# Designing a minibinder against Csx16

The target is the CRISPR-associated protein Csx16 from Pseudomonadota.

Target sequence: MRWFITRHPGAKAWALNQSLNIDRFESHLVIDDIKPCDIVIGTLPIHLAEQVCCVGARYIHLSLTLPEHLRGRELTAHQMNQCDAKLTEYSITKIAPKER

Starting binder sequence: QFDYEEAFRIKVNGVTVEIYLDKNASASSSSSSSYPYLYLLDFDFEGTGYKKAVIFAGDDVYRAKIDDDNYLTKIEKIR

A model of the two together, with the target as the first chain:
């Protein structure tokens, strides 16, 4: 199953304009719904992206080349198209913490 | 020699990066710079509580803060 998960309405609108084969759009990750071999595309924070990888799913991160004044702000699909949007696959594993 | 609460190994575009995260803020000065590996860490840390990071990318080591918008900022190469 191909997921697109983002809290940013502009990113969702961008994805709909890209003709991606998305089966489900969600505003937040529910890790129990993610199955091995699923593909998750979105703007997840790193610890959630790791959870996706941990269950055996693939994580593809939406990255933008943003001016500093737009970083962290809600963008329209038009503004997203004016920034270089990139989809990049990440493999993220947790490093075991040392006892402190 | 640094305290951290969580660390991740990230593989992306054939590059391996390690990031070490901590919730304790620290007073450090830094400047933003363009470094090849750091554009690959465009993650949002919202909801995590992390305030600083130490990043290993190849032989290079960086220190960064996580700002009020929950992105890495004030990145300083320390090795």
């Amino acid at each position: 199953m191909r997921w697109f998960i983002t809290r940013h309405p502009g990113a969702k609108a961008w994805a709909l304009n890209q003709s991606l084969n998305i089966d489900r759009f969600e505003s937040h990750l529910v890790i129990d719904d993610i199955k091995p071999c699923d593909i998750v595309i979105g703007t997840l924070p790193i610890h959630l992206a790791e959870q996706v990888c941990c269950v055996g799913a693939r994580y593809i991160h939406l990255s933008l080349t943003l001016p500093e004044h737009l970083r962290g702000r809600e963008l329209t699909a038009h503004q997203m198209n004016q920034c270089d949007a990139k989809l990049t696959e990440y493999s993220i594993t947790k490093i075991a913490p040392k006892e402190r | 020699q640094f305290d951290y609460e969580e660390a991740f190994r990230i593989k992306v575009n054939g590059v391996t990066v390690e990031i070490y995260l901590d919730k304790n803020a620290s007073a450090s000065s830094s400047s933003s710079s363009s470094y090849p590996y750091l554009y690959l860490l465009d993650f949002d840390f919202e909801g995590t509580g992390y305030k600083k990071a130490v990043i290993f990318a190849g032989d290079d080591v960086y220190r960064a803060k996580i700002d009020d918008d929950n992105y890495l900022t004030k990145i300083e190469k320390i090795r």

Every structure and effect described here rests on a computed prediction of the interface rather than a measurement.

## The first strand and the contact loops

The first variant, p.Tyr4Phe/p.Tyr39Pro, is a better predicted binder than the starting design. Both replacements lie in binder loops. Tyr4 hydrogen-bonds to the backbone of target Lys98, whereas Phe4, lacking the hydroxyl, only grazes target Pro97. Tyr39 has no lasting contact, but Pro39 rests against target Tyr90 and hydrogen-bonds to it through the binder backbone. This new attachment plausibly explains the gain, although the replacements are not tested separately. The variant becomes the current lead.

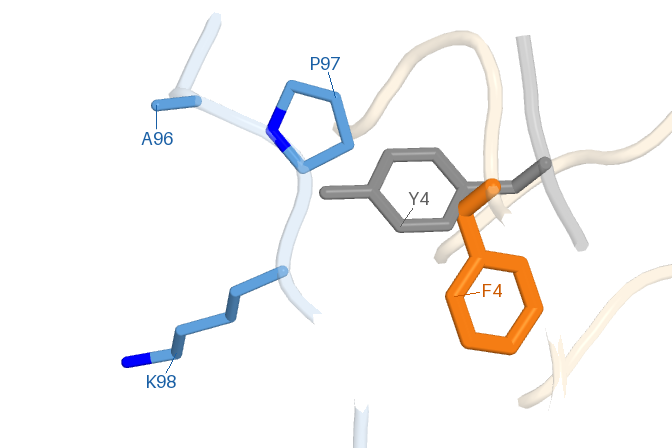
The p.Tyr4Phe site, with the old side chain in gray, the new one in orange, and target Ala96, Pro97 and Lys98 in blue. Throughout, dashed lines are the polar contacts of just the one model drawn; a bond that most other predictions lack is treated as absent in the text.

The loop pair p.Phe2Tyr/p.Phe43Leu is predicted to boost binding. Position 2 makes no persistent contact with either side chain. Phe43 touches target Ile46, Tyr59, His61, Tyr90 and Ile92, of which Leu43 retains His61 and Tyr90. Leucine may fit this largely hydrophobic patch more comfortably, but the contacts alone do not explain the improvement. Both replacements are carried forward.

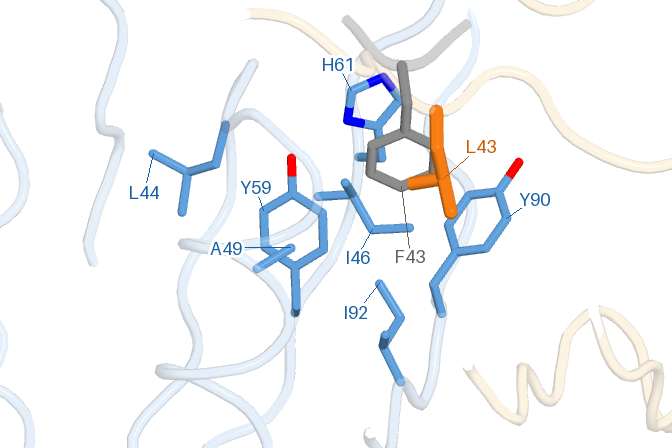
The p.Phe43Leu site among target Ile46, Tyr59, His61, Tyr90 and Ile92.

With p.Glu18Asp/p.Asp44Asn, predicted binding is essentially unchanged. Asp18, in the second strand, still reaches target Ile95. Loop residue Asn44 stops packing against target Pro45 but keeps the backbone hydrogen bond to target Ile46, which needs no side-chain charge. The current lead stands.

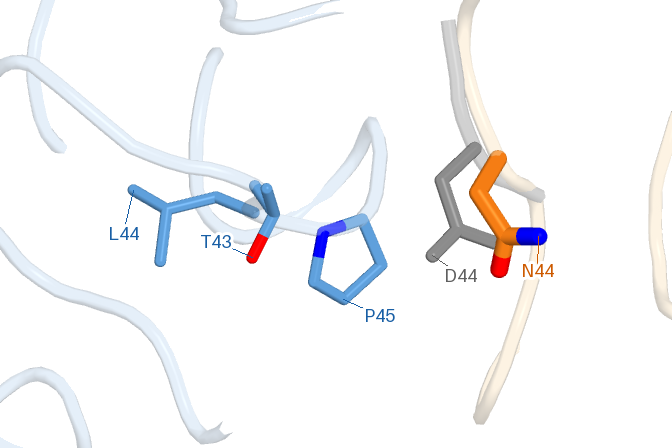
The p.Asp44Asn site beside target Thr43, Leu44 and Pro45.

The variant p.Phe8Ile/p.Glu18Asp is less likely to bind, by the model, and is set aside. From the first strand, Phe8 spreads across target Ile46, His47, Glu50, Ile92 and Lys94, while Ile8 reaches only Ile46 of that group. Since Asp18 keeps its contact with target Ile95 and is tolerated in the preceding variant, losing the broad aromatic ring is the likelier cause.

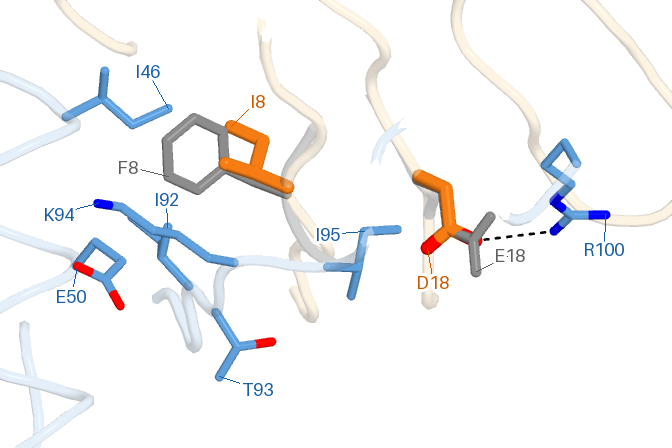
The p.Phe8Ile/p.Glu18Asp sites with target Ile46, Glu50, Ile92, Lys94 and Ile95.

Introducing p.Arg9His/p.Glu18Gln gives a poorer predicted binder. In the first strand, His9 preserves both the backbone pairing with target Thr93 and the packing against target Ile95, but Gln18 loses its hold on that isoleucine. Thinner cover over this hydrophobic side chain may contribute, as may the altered charges. Neither replacement is kept.

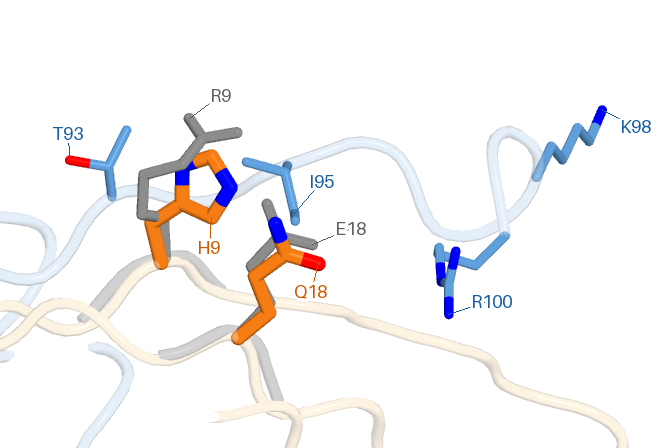
The p.Arg9His/p.Glu18Gln sites near target Thr93, Ile95, Lys98 and Arg100.

The combination p.Ala7Glu/p.Thr48Val is predicted to diminish binding and is dropped. Glu7 maintains the first strand's backbone bond to target Ile95, but both it and binder Tyr20 lose contact with target Pro97. In the loop, Thr48 lies against target His47, whereas Val48 merely brushes target Ile46. A carboxylate probably suits the nonpolar surface opposite position 7 poorly, though either replacement could be responsible.

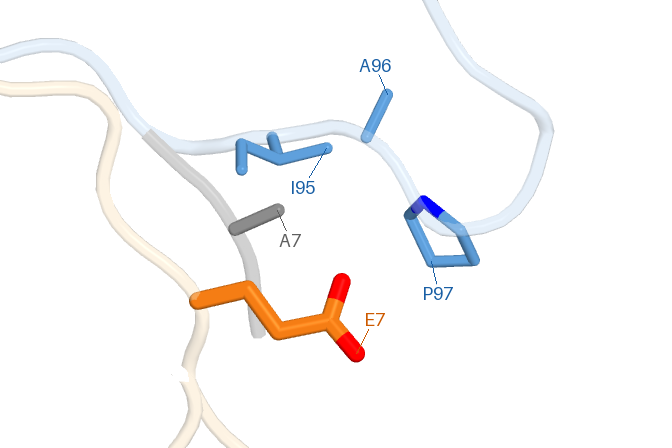
The p.Ala7Glu site facing target Ile95, Ala96 and Pro97.

## Around target Tyr90 and His61

The variant p.Leu41Ala/p.Asp42Ala is about as likely to bind as the current lead, by the model. Loop position 41 has no stable target contact before or after. Ala42 gives up a salt bridge to target Lys86 and packing against target Ser63, yet its backbone still bonds to target His61. The aspartate's side-chain contacts therefore seem dispensable here. The current lead is retained.

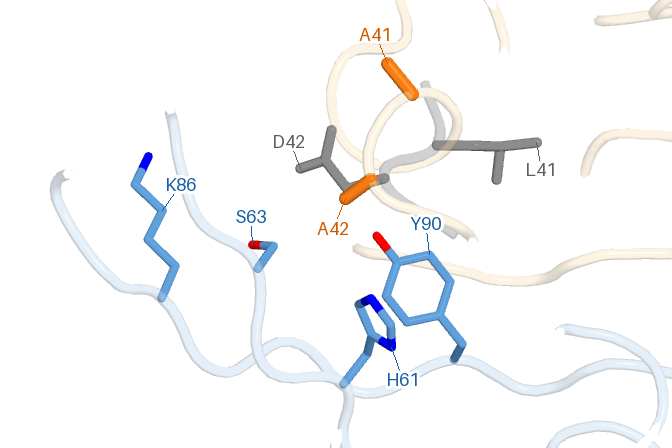
The p.Leu41Ala/p.Asp42Ala sites with target His61, Ser63, Lys86 and Tyr90.

Two first-strand replacements, p.Ala7Ile/p.Val12His, yield a poorer predicted binder and are discarded. Ile7 keeps alanine's contacts, while His12 stays against target Tyr90, adds target Thr88 and hydrogen-bonds to the backbone of target Glu89. Elsewhere, however, binder Glu18, Tyr20 and Glu46 part from target Ile95, Pro97 and Pro45, respectively. The bulkier side chains may shift the binder enough to outweigh their local gains.

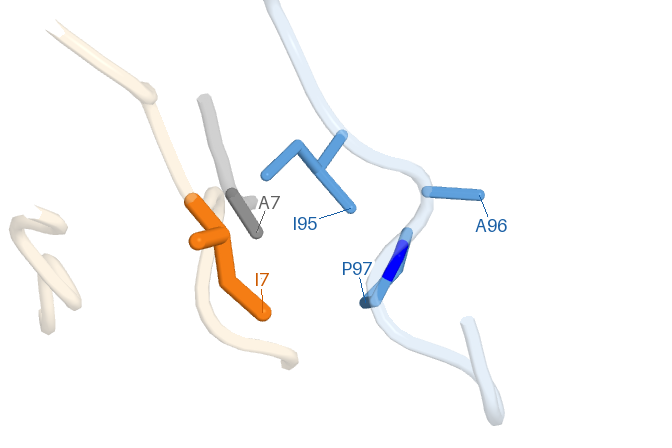
The p.Ala7Ile site alongside target Ile95, Ala96 and Pro97.

Predicted binding holds level with p.Ile10Leu/p.Phe56Ile. Leu10, in the first strand, adds target Ile46 to existing contacts with target Tyr90 and Ile92. In the third strand, Ile56 loses phenylalanine's contact with target Arg100. The effects may cancel, or both may be small, and the current lead remains.

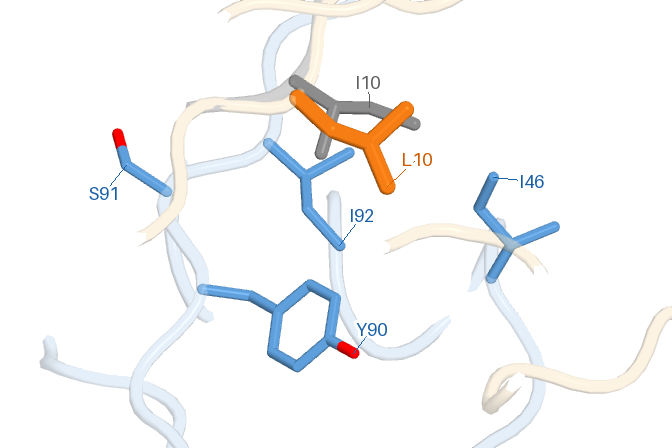
The p.Ile10Leu site among target Ile46, Tyr90 and Ile92.

By the model, p.Asp42Asn/p.Phe56Lys is less likely to bind, so it is not adopted. Asn42 loses the salt bridge to target Lys86, and Lys56 leaves target Arg100. Because Ala42 and Ile56 incur those same losses without an evident penalty, another explanation is needed. Lysine's positive charge may be unwelcome near that arginine, and binder Ile10 and Tyr20 also lose their respective contacts with target Tyr90 and Pro97.

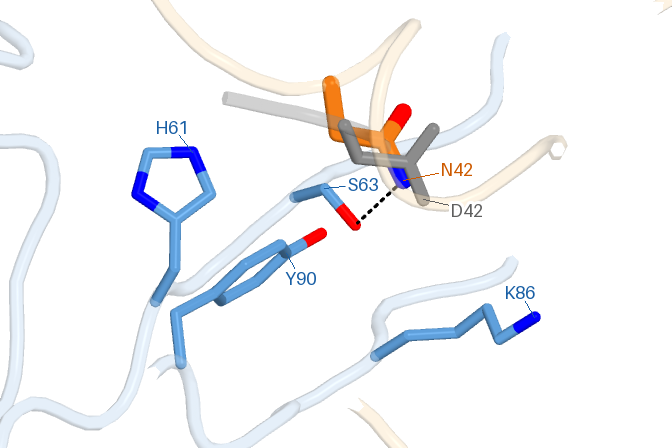
The p.Asp42Asn site near target His61, Ser63 and Lys86.

## The target's helix, strands and adjoining loops

The pair p.Phe8Tyr/p.Leu40Val makes a better predicted binder. Tyr8 preserves the ring's packing against target Ile46, Glu50, Ile92 and Lys94, though not His47. Loop residue 40 only skims target Tyr90 in either form, while binder Leu43 gains contact with target Ile46. Tyrosine plausibly suits a patch that mixes hydrophobic and charged residues, but it shows no new hydrogen bond and Val40 may share the credit. This variant becomes the current lead.

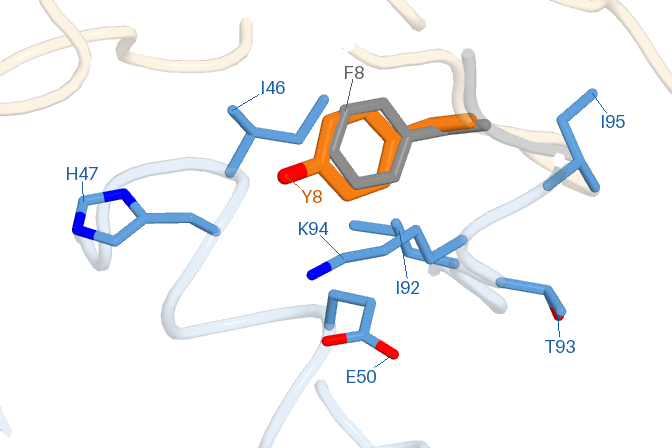
The p.Phe8Tyr site with target Ile46, His47, Glu50, Ile92 and Lys94.

The variant p.Ala57Leu/p.Ile75Val is a comparable predicted binder and is not carried forward. Neither third-strand position 57 nor loop position 75 engages the target steadily, before or after, which fits the neutral result. Binder Leu43 loses its contact with target Ile46 at no apparent cost.

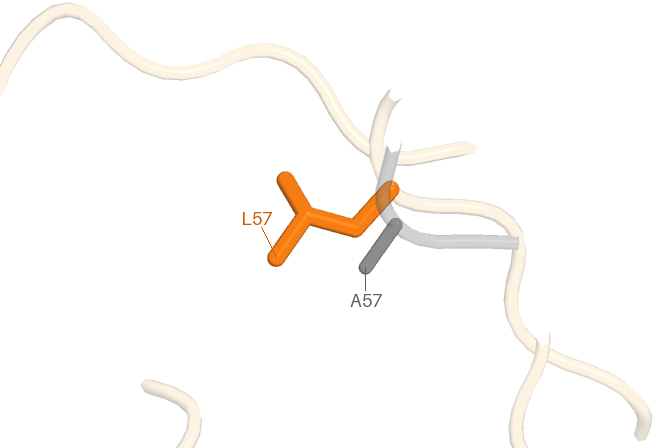
The p.Ala57Leu site, with no target residue close enough to be drawn.

Together, p.Val12Tyr/p.Glu46Thr are predicted to diminish binding, leaving the current lead in place. Despite its size, Tyr12 contacts only target Tyr90, as valine does. Loop residue Thr46 exchanges a salt bridge with target Arg7 for packing against target Pro45, and binder Asp42 loses its bridge to target Lys86. The missing charge at position 46 is a reasonable suspect, as is extra bulk at position 12.

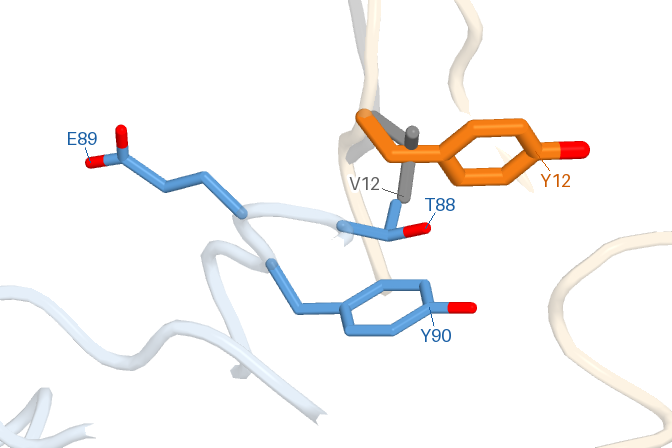
The p.Val12Tyr site beside target Thr88, Glu89 and Tyr90.

The loop variant p.Asp42Ser/p.Asp44Tyr is a poorer predicted binder and is set aside. Ser42 keeps hydrogen bonds to target His61 and Ser63 but loses packing against the latter and the bridge to target Lys86. Tyr44 retains its predecessor's contacts and adds target Leu44. Earlier variants tolerate losing either charge, so the cause is unclear; removing both, or fitting a large ring at position 44, may unsettle the loop.

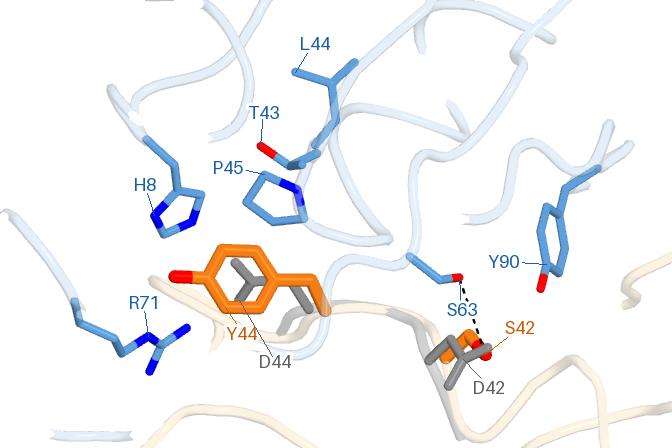
The p.Asp42Ser/p.Asp44Tyr sites with target Leu44, Pro45, Ser63 and Tyr90.

With p.Arg9Thr/p.Gly47Leu, the design is less likely to bind, by the model. Thr9 keeps the backbone pairing with target Thr93 but no longer reaches target Ile95. Leu47 gains packing against target Ile46, yet binder Pro39 detaches from target Tyr90 and binder Asp42 loses its bond to target His61. Glycine permits backbone angles that leucine disfavors, so the loop may be distorted. Neither replacement is retained.

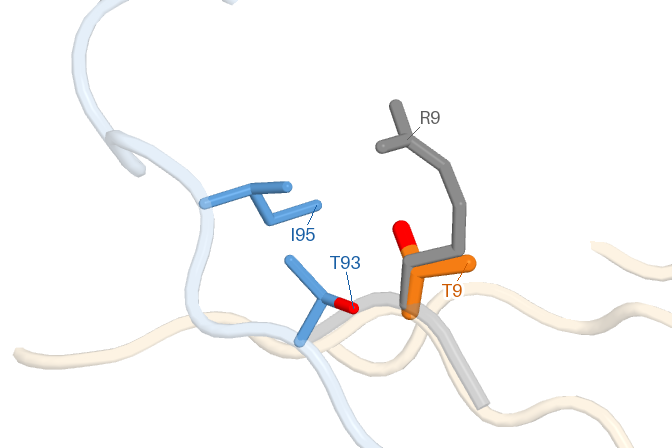
The p.Arg9Thr site opposite target Thr93 and Ile95.

The variant p.Leu43Glu/p.Phe56Gln is a far poorer predicted binder and is rejected. Leu43 nestles among target Ile46, His61 and Tyr90, whereas Glu43 holds no stable contact, and neighboring Asp42 loses target His61 and Ser63. Gln56 trades packing against target Arg100 for a hydrogen bond to target Lys98. The likeliest explanation is that burying a charge in a hydrophobic patch is too costly, so this part of the loop disengages.

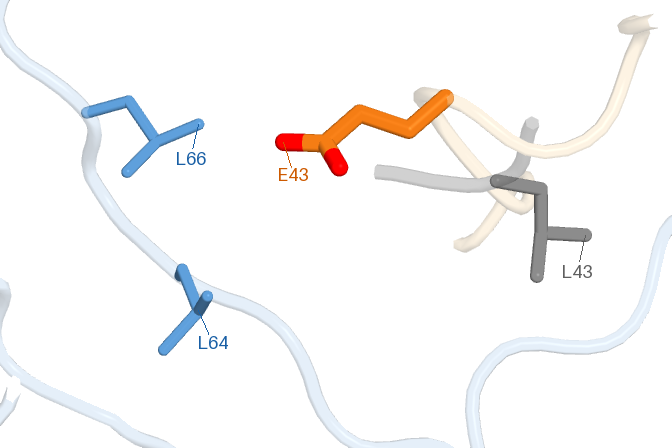
The p.Leu43Glu site, with the old binder laid onto the new pose and target Leu64 and Leu66 drawn.

The pair p.Ala7Phe/p.Leu43Val is predicted to diminish binding sharply and is not kept. Val43 touches target Ile46 but misses target His61 and Tyr90, suggesting that hydrophobicity without reach is insufficient. Phe7 adds nothing to alanine's contacts, while binder Tyr20 and Pro39 lose packing against target Pro97 and Tyr90, respectively. Crowding at position 7 and underfilling at position 43 may both contribute.

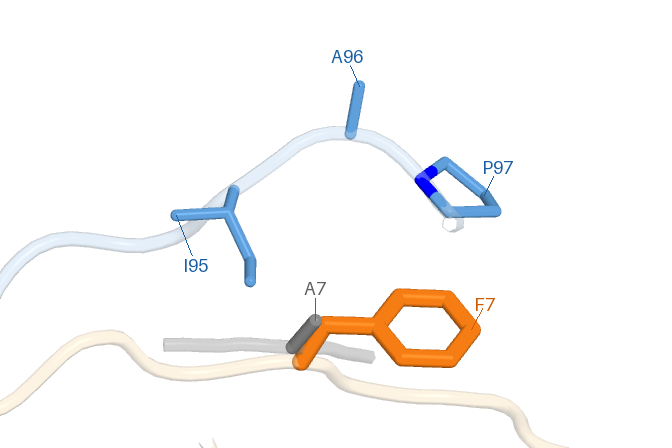
The p.Ala7Phe site next to target Ile95, Ala96 and Pro97.

## The interface as a whole

The best design carries p.Phe2Tyr/p.Tyr4Phe/p.Phe8Tyr/p.Tyr39Pro/p.Leu40Val/p.Phe43Leu. It is a far better predicted binder than the starting design, and its interface is modelled with confidence.

Final binder sequence: QYDFEEAYRIKVNGVTVEIYLDKNASASSSSSSSYPYLPVLDLDFEGTGYKKAVIFAGDDVYRAKIDDDNYLTKIEKIR

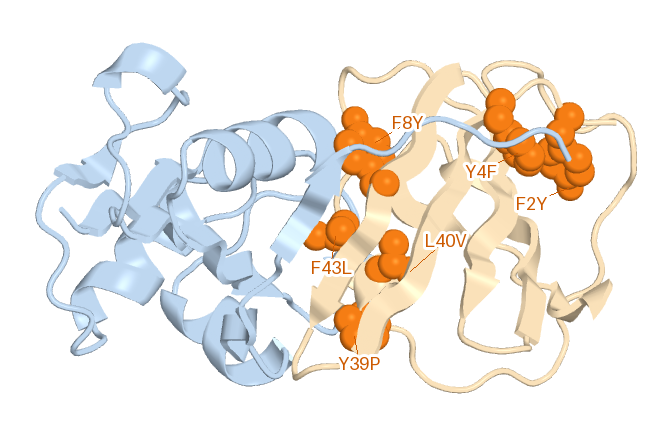
The final complex, with the target in pale blue, the binder in pale orange, and side chains that differ from the start as orange spheres.

The predictions favor a binder strand whose residues 7, 9 and 11 pair through the backbone with target Ile95, Thr93 and Ser91. Along it, they favor small Ala7, an aromatic ring at position 8, isoleucine or leucine at position 10, and compact Val12. Binder Arg9 and an acidic residue at position 18 cover target Ile95.

In the binder loop, the favored arrangement sets Pro39 against target Tyr90 and Leu43 among target Ile46, His61 and Tyr90. Backbone hydrogen bonds from positions 42 and 44 support it, as does a salt bridge from Glu46 to target Arg7.

Because the replacements come in pairs, individual preferences remain inferences. With that limit, the predictions argue against bulk at binder positions 7, 12 and 47, loss of the ring at position 8, lysine at position 56 and, most strongly, a charged or shortened side chain at position 43.